A glutamate on a helix of the target, a molybdopterin-dependent oxidoreductase from a Chloroflexota bacterium, was the most distinctive residue of this site, offering a negative charge and backbone hydrogen bonding in one place. The binder was a 117-residue nanobody. All structures here, and every gain, loss or tie in binding, came from computation rather than measurement.

Target sequence: MKVQPERVLQTLPVFTTSAEVTEWTSLRVTGLVADSLLLDLDRLAKLPQDTLVEDFHCTHGWVVPELQWEGVHLKSILEMAGPLSNATYVSVTAGDYRMGFSLYDVYTTKILVALKLNGETLTPDHGYPCRLIASGKLCHYSVKWIETIEITDRPPEHTGTAIAASRAGQA

Starting nanobody: QVQLQESGGGLVQAGGSLRLSCKASGIILRRYTTTWYRQAPGKERELVALIFPGGFTATVDSVKGRFTISRDNVQNTVYLEMNNLKPEDTAVYYCNAELSYLNLEYWGQGTQVTVSS

Backbone model:
């Protein structure tokens, strides 16, 4: 049986609003690191920027082709913080929404803390001030308005998967 | 004036062992993520193993349990211990040292590893 083709959308849909993102001042990096960090938007914008152009896929059967993201490699942020020898995972969190990656994945996959979409600063509905984009991952990995990056010694619970499914009304 | 010098490559029989060394001058490897890559003829360069400044290490699945990366901070050298070598491990092995947030990256010239059956 063949996999059905994904429905192509022209613009990235909005399932949540930015109403809950009123007090963001910095991205906090913490956990099993030598140096905890507080990275405000000015500091993030001054770090080396990279670009990812990729189709944005959702588990609900749609795709937005050729979205261009620009931002800071997650590996750069980890290098600044200096993960300790027992660190193995990264947890990325905004409120109750959490997704995670192994440190191996961070070095072998392009994962951006994105500041721009298609050449424009992110709108609040699309994740201003910053949003996670992981090459080859589905939409629920794309944590909007990231508050915390925590380095840990065990895999984090992926609360974002259930939340994303509930928001799409497809739990 | 930064140099990464690989050594320890050569010809070895399948099942044998080699230890690659990456000695640095002009930088202190403890401050860098150091990665061994390899490139076989006709293939893209692939990550093999890495070590972070804090000491976290990782290896790709194809060499897990056979290859071990380590760092000697006194000698400013990163090693790749390769055991139970297979013909598929034949490649040029490259040492890379990176601090991405400062846009710094250095490569060695590579060392050939050839595993005969």
């Amino acid at each position: 049986m063949k996999v059905q083709p994904e429905r192509v959308l022209q613009t990235l849909p909005v399932f949540t609003t930015s109403a809950e993102v009123t007090e963001w001042t910095s991205l906090r990096v913490t956990g099993l690191v030598a140096d905890s960090l507080l990275l405000d938007l000015d500091r993030l914008a001054k770090l080396p920027q990279d670009t990812l152009v990729e189709d944005f896929h959702c588990t609900h059967g749609w795709v937005v082709p050729e979205l261009q993201w620009e931002g800071v490699h997650l590996k750069s942020i980890l290098e600044m913080a200096g993960p300790l020898s027992n660190a193995t995972y990264v947890s990325v969190t905004a409120g109750d929404y959490r997704m995670g990656f192994s440190l191996y994945d961070v070095y072998t996959t392009k994962i951006l803390v994105a500041l721009k979409l298609n050449g424009e600063t992110l709108t609040p509905d699309h994740g201003y001030p910053c949003r996670l984009i992981a090459s080859g991952k589905l939409c629920h990995y794309s944590v909007k308005w990231i508050e915390t990056i925590e380095i840990t010694d065990r895999p984090p619970e992926h609360t974002g998967t259930a939340i994303a499914a509930s928001r799409a009304g497809q739990a | 004036q930064v140099q990464l010098q690989e050594s320890g490559g050569g010809l070895v029989q399948a099942g044998g062992s080699l230890r690659l060394s990456c000695k640095a001058s002009g930088i202190i490897l403890r401050r860098y993520t150091t990665t061994w890559y390899r490139q076989a003829p006709g293939k893209e360069r692939e990550l093999v193993a890495l070590i972070f400044p804090g000491g976290f290490t990782a290896t790709v699945d194809s060499v897990k349990g056979r290859f071990t990366i380590s760092r000697d901070n006194v000698q400013n050298t990163v090693y790749l211990e390769m055991n139970n070598l297979k013909p598929e491990d034949t490649a040029v092995y490259y040492c890379n040292a990176e601090l991405s947030y400062l846009n710094l990256e250095y490569w060695g010239q590579g060392t050939q590893v050839t595993v005969s059956s």

Numbering is sequential along each chain, not by an antibody scheme. At the start, the binder's CDR3 lay against that glutamate, Glu79, and its helix neighbours Lys75, Ser76 and Met80. CDR2 covered the target's Pro83 to Thr88 stretch and a second helix carrying Leu103, Tyr104 and Tyr107. Each variant added one substitution to the baseline, meaning the best design up to that point.

## L99K in CDR3

The L99K variant was predicted to keep the affinity of the starting design. Lysine might have paired with the target's Glu79, but it only grazed that residue, as leucine had. New hydrogen bonds from the binder's Thr33 to Glu79 and from its Ser100 to the target's Ser76 brought no net benefit, so Leu99 stayed.

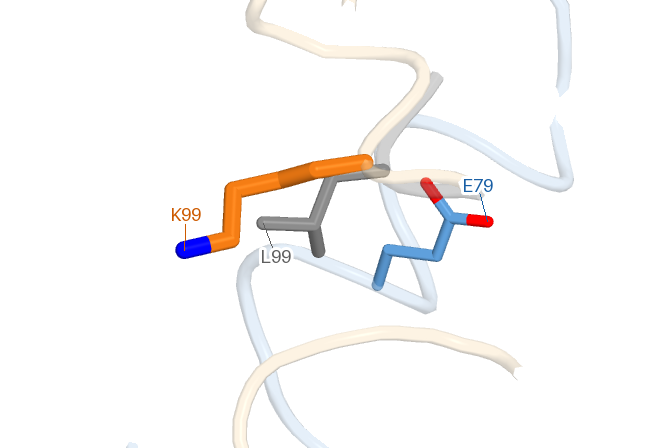
L99K beside the target's Glu79, with the old side chain in gray, the new one in orange and target residues in blue. Throughout, dashed lines are the polar contacts of just the one model drawn; only those that persist from model to model count as bonds in the text.

## G54D in CDR2

Swapping in G54D left the nanobody a much weaker predicted binder. Gly54 had made a backbone-to-backbone hydrogen bond with the target's Ser85, whereas the aspartate variant could not be placed reliably on the target. A carboxylate may have been costly to accommodate so close to this loop. The baseline was unchanged.

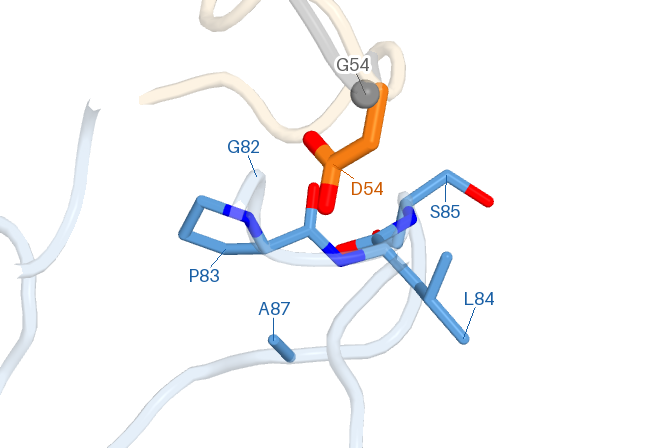
G54D laid onto the earlier design's pose, near the target's Pro83, Leu84 and Ser85.

## G54S in CDR2

The G54S variant bound more tightly than the baseline in the model. Serine gave up the backbone bond to the target's Ser85 and rested against Leu84, while the binder's Ser100 gained a hydrogen bond to the target's Ser76. This suggested that the loop had room for a small, neutral side chain. G54S was carried forward.

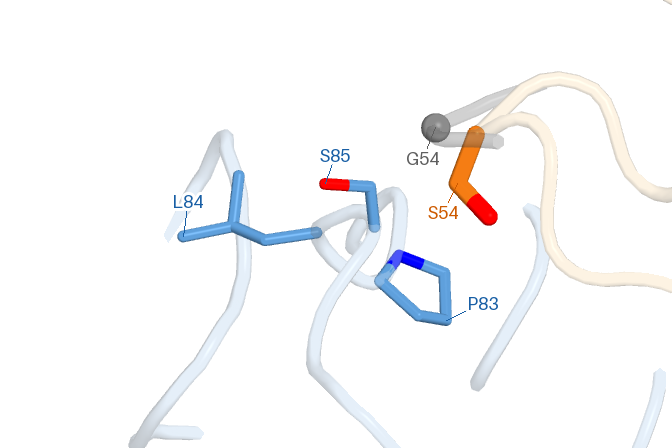
G54S with the target's Pro83, Leu84 and Ser85.

## S100G in CDR3

S100G made predicted binding far weaker. Ser100 had packed against the target's Lys75 and hydrogen-bonded to Ser76 and Glu79, with a further bond to Glu79 involving backbone. With glycine, no dependable binding arrangement emerged. Losing the side chain probably both removed packing and loosened the loop, and serine was kept.

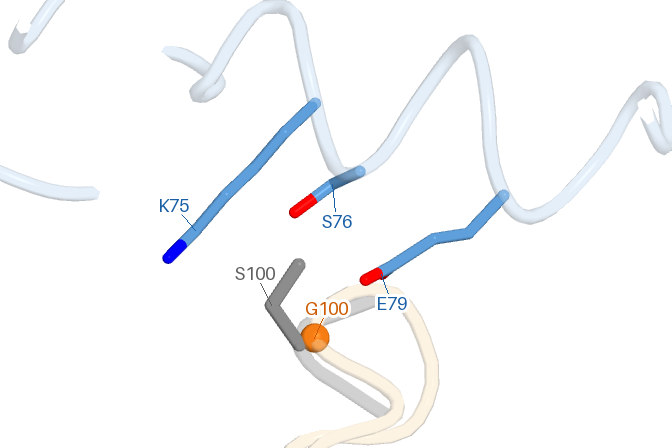
S100G with the target's Lys75, Ser76 and Glu79.

## A58G in CDR2

A58G, compared with the baseline, was predicted to enhance affinity. Alanine had packed against the target's Tyr104, which glycine hardly reached. However, the binder's Leu47, Leu50 and Phe56 all gained contact with that tyrosine, while its Ser54 left the target's Leu84. Removing the methyl group plausibly let the ring settle against larger hydrophobic neighbours. A58G joined G54S in the baseline.

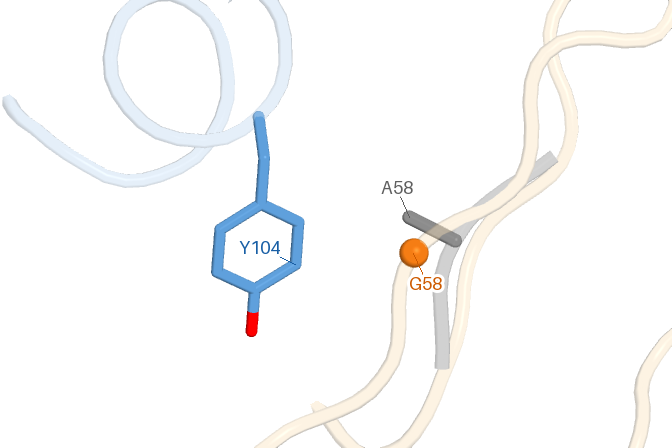
A58G next to the target's Tyr104.

## L99I in CDR3

Versus the baseline, L99I bound about equally well in the prediction. Leu99 had by now come to rest against the target's Glu79, and isoleucine only brushed it. The binder's Ser100 also lost its side-chain hydrogen bond to Glu79. Neither contact appeared essential, and leucine remained.

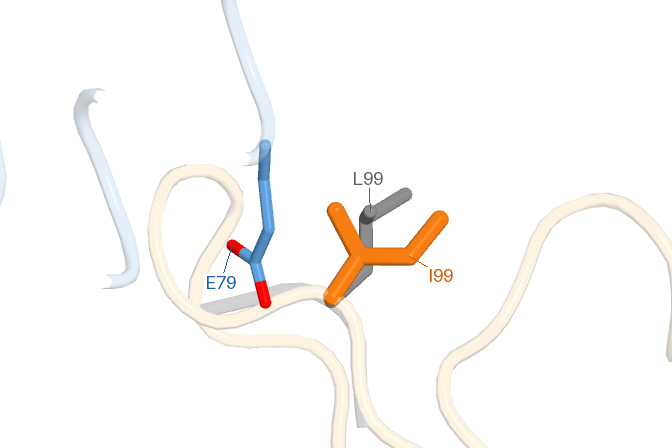
L99I beside the target's Glu79.

## Y101M in CDR3

The Y101M variant was predicted to lose a great deal of affinity. Tyr101 had lain across the target's Ser76, Glu79 and Met80 and made a backbone hydrogen bond with Glu79. Methionine left the complex without a credible modelled geometry. A flexible chain presumably could not replace a broad, rigid ring on this helix, so tyrosine stayed.

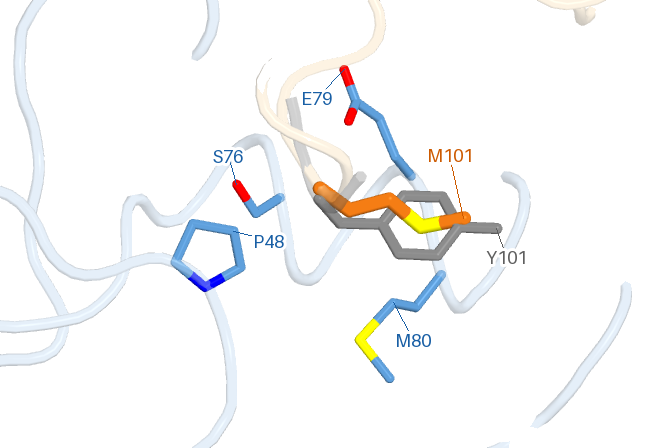
Y101M with the target's Pro48, Ser76, Glu79 and Met80.

## F52I in CDR2

Swapping in F52I left the nanobody a much stronger predicted binder. Phenylalanine had contacted the target's Leu103 and Tyr107, and isoleucine kept only Tyr107. The binder's Thr33 also lost Tyr107, and its Leu47 and Leu50 lost Tyr104. These losses did not explain the gain, although the ring may have been too bulky for the space. F52I was added to the baseline.

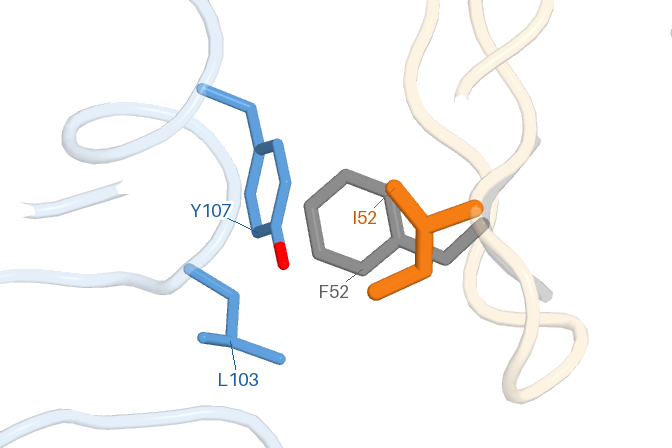
F52I with the target's Leu103 and Tyr107.

## F56D in CDR2

The F56D variant bound far less tightly than the baseline in the model. Phe56 had spanned the target's Thr88, Leu103 and Tyr104, while aspartate made only glancing contact with Ala87 and Leu103. A short, charged side chain was likely a poor match for this largely nonpolar patch. Phenylalanine was retained.

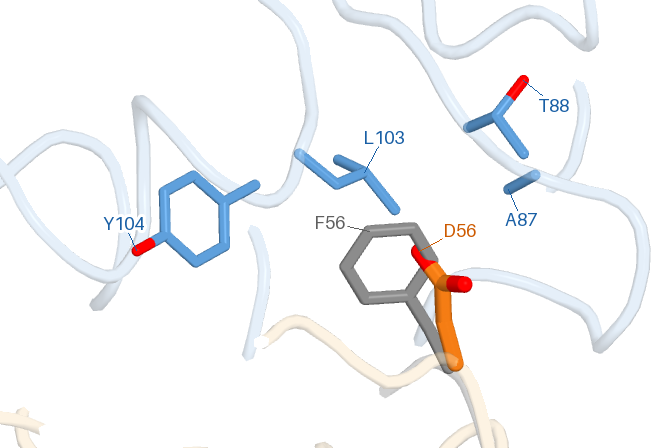
F56D with the target's Ala87, Thr88, Leu103 and Tyr104.

## T59Y in CDR2

T59Y made little difference to predicted binding. Threonine had only skimmed the target's Tyr104, and the new tyrosine formed a backbone hydrogen bond with it. The binder's Tyr101 also gained a backbone bond to the target's Ser76. The extra bonds did not add up to an advantage, and the substitution was dropped.

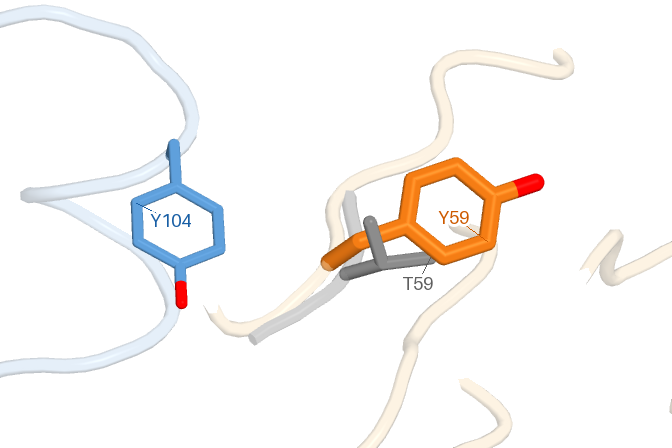
T59Y next to the target's Tyr104.

## T59G in CDR2

T59G, compared with the baseline, was predicted to preserve affinity. Glycine stayed at the fringe of the target's Tyr104, just as threonine had. With both a large ring and no side chain tolerated, the side chain here seemed to contribute little. Thr59 remained.

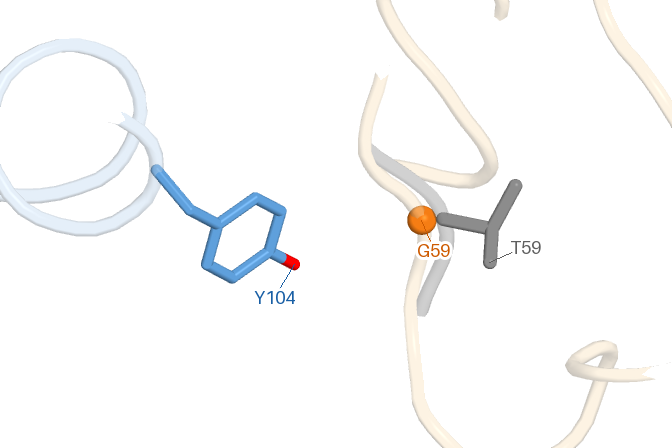
T59G next to the target's Tyr104.

## S100V in CDR3

Versus the baseline, S100V bound about as well in the model. Valine lost serine's packing and hydrogen bond with the target's Ser76, but packed against His73, Lys75 and Glu79 and kept the backbone bond to Glu79. Given the glycine result, the position appeared to need a side chain, though not necessarily a hydroxyl. Serine stayed.

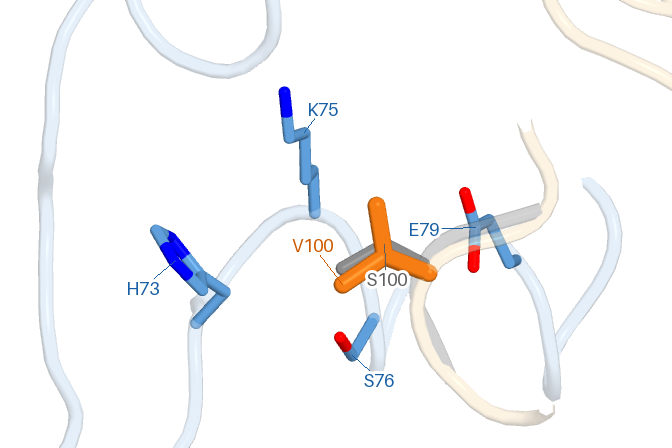
S100V with the target's His73, Lys75, Ser76 and Glu79.

## F56I in CDR2

The F56I variant was predicted to lose affinity. Isoleucine held on to the target's Leu103 but traded Thr88 and Tyr104 for Ser85 and Ala87. Hydrophobicity alone was apparently not enough, perhaps because the branched chain lacked the ring's reach. The baseline kept Phe56.

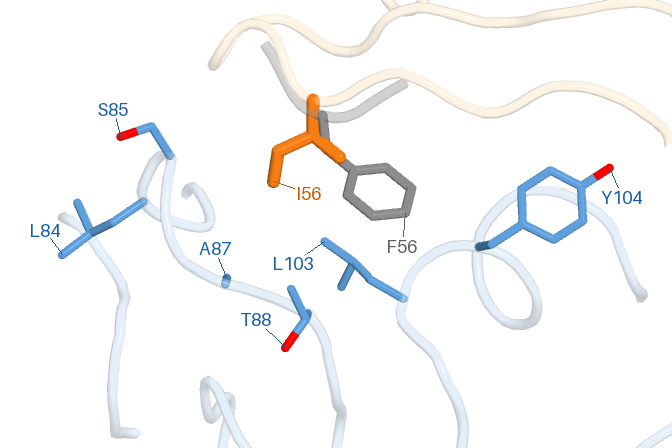
F56I with the target's Ser85, Ala87, Thr88, Leu103 and Tyr104.

## I52A in CDR2

Swapping in I52A left the nanobody about as good a predicted binder. Alanine still packed against the target's Tyr107, and the binder's Phe56 gained contact with it too. This suggested that the earlier gain at position 52 owed more to removing phenylalanine than to anything particular about isoleucine. Ile52 was kept.

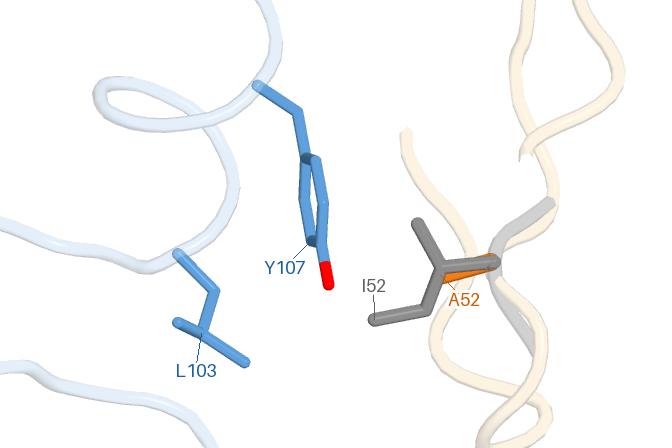
I52A with the target's Leu103 and Tyr107.

## N103R in CDR3

The N103R variant bound about as tightly as the baseline in the prediction. Arginine rested on the target's Pro48, as asparagine had, and formed no salt bridge. The binder's Ser100 lost its packing against the target's Ser76. The added charge offered no evident benefit, so Asn103 stayed.

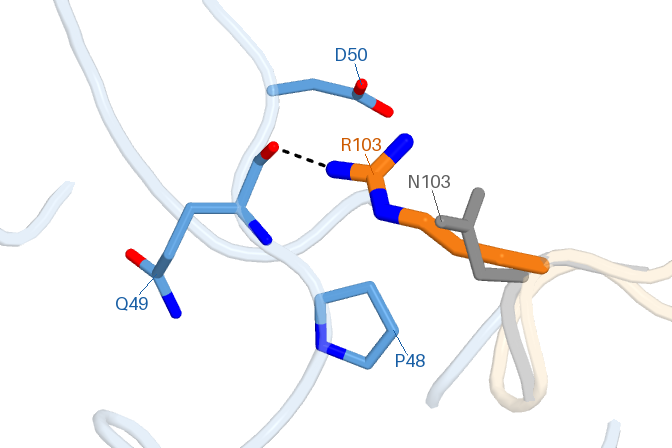
N103R with the target's Pro48, Gln49 and Asp50.

## F56V in CDR2

F56V made predicted binding weaker. Valine packed only against the target's Ser85, giving up the ring's contacts with Thr88, Leu103 and Tyr104. Like isoleucine, it was probably too short to span the patch, and it was not adopted.

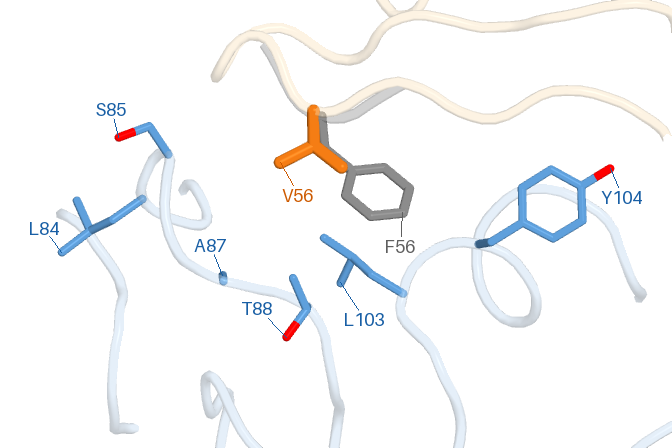
F56V with the target's Ser85, Thr88, Leu103 and Tyr104.

## The resulting design

The best design combined G54S, A58G and F52I, all in CDR2. It had a confidently modelled interface and was predicted to bind far better than the starting nanobody.

Final sequence: QVQLQESGGGLVQAGGSLRLSCKASGIILRRYTTTWYRQAPGKERELVALIIPSGFTGTVDSVKGRFTISRDNVQNTVYLEMNNLKPEDTAVYYCNAELSYLNLEYWGQGTQVTVSS

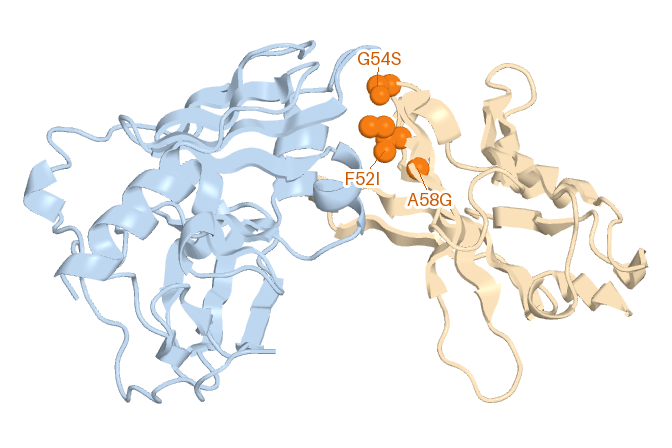
The whole final complex, with the target in pale blue, the binder in pale orange and side chains that differ from the start as orange spheres.

## What this target wanted

Along the target's Lys75 to Met80 helix, the predictions favored an aromatic ring at binder position 101 and a small side chain, serine or valine, at 100, with both positions making backbone hydrogen bonds to Glu79. The binder's Glu98 formed a salt bridge with the target's Lys75, though it was never varied.

On the other patch, they favored the binder's Phe56 across the target's Thr88, Leu103 and Tyr104, with compact residues around it: isoleucine or alanine at 52 against the target's Tyr107, serine at 54, and glycine at 58 beside the target's Tyr104. Binder positions 59, 99 and 103 tolerated the substitutions tried but gained nothing from them.

The choices to avoid, by these predictions, were aspartate at 54 or 56, shorter aliphatic side chains at 56, phenylalanine at 52, glycine at 100 and methionine at 101. Overall, the models favored keeping the rings at 56 and 101 and trimming bulk at 52 and 58, while extra hydrogen bonds or positive charge were no guarantee of improvement.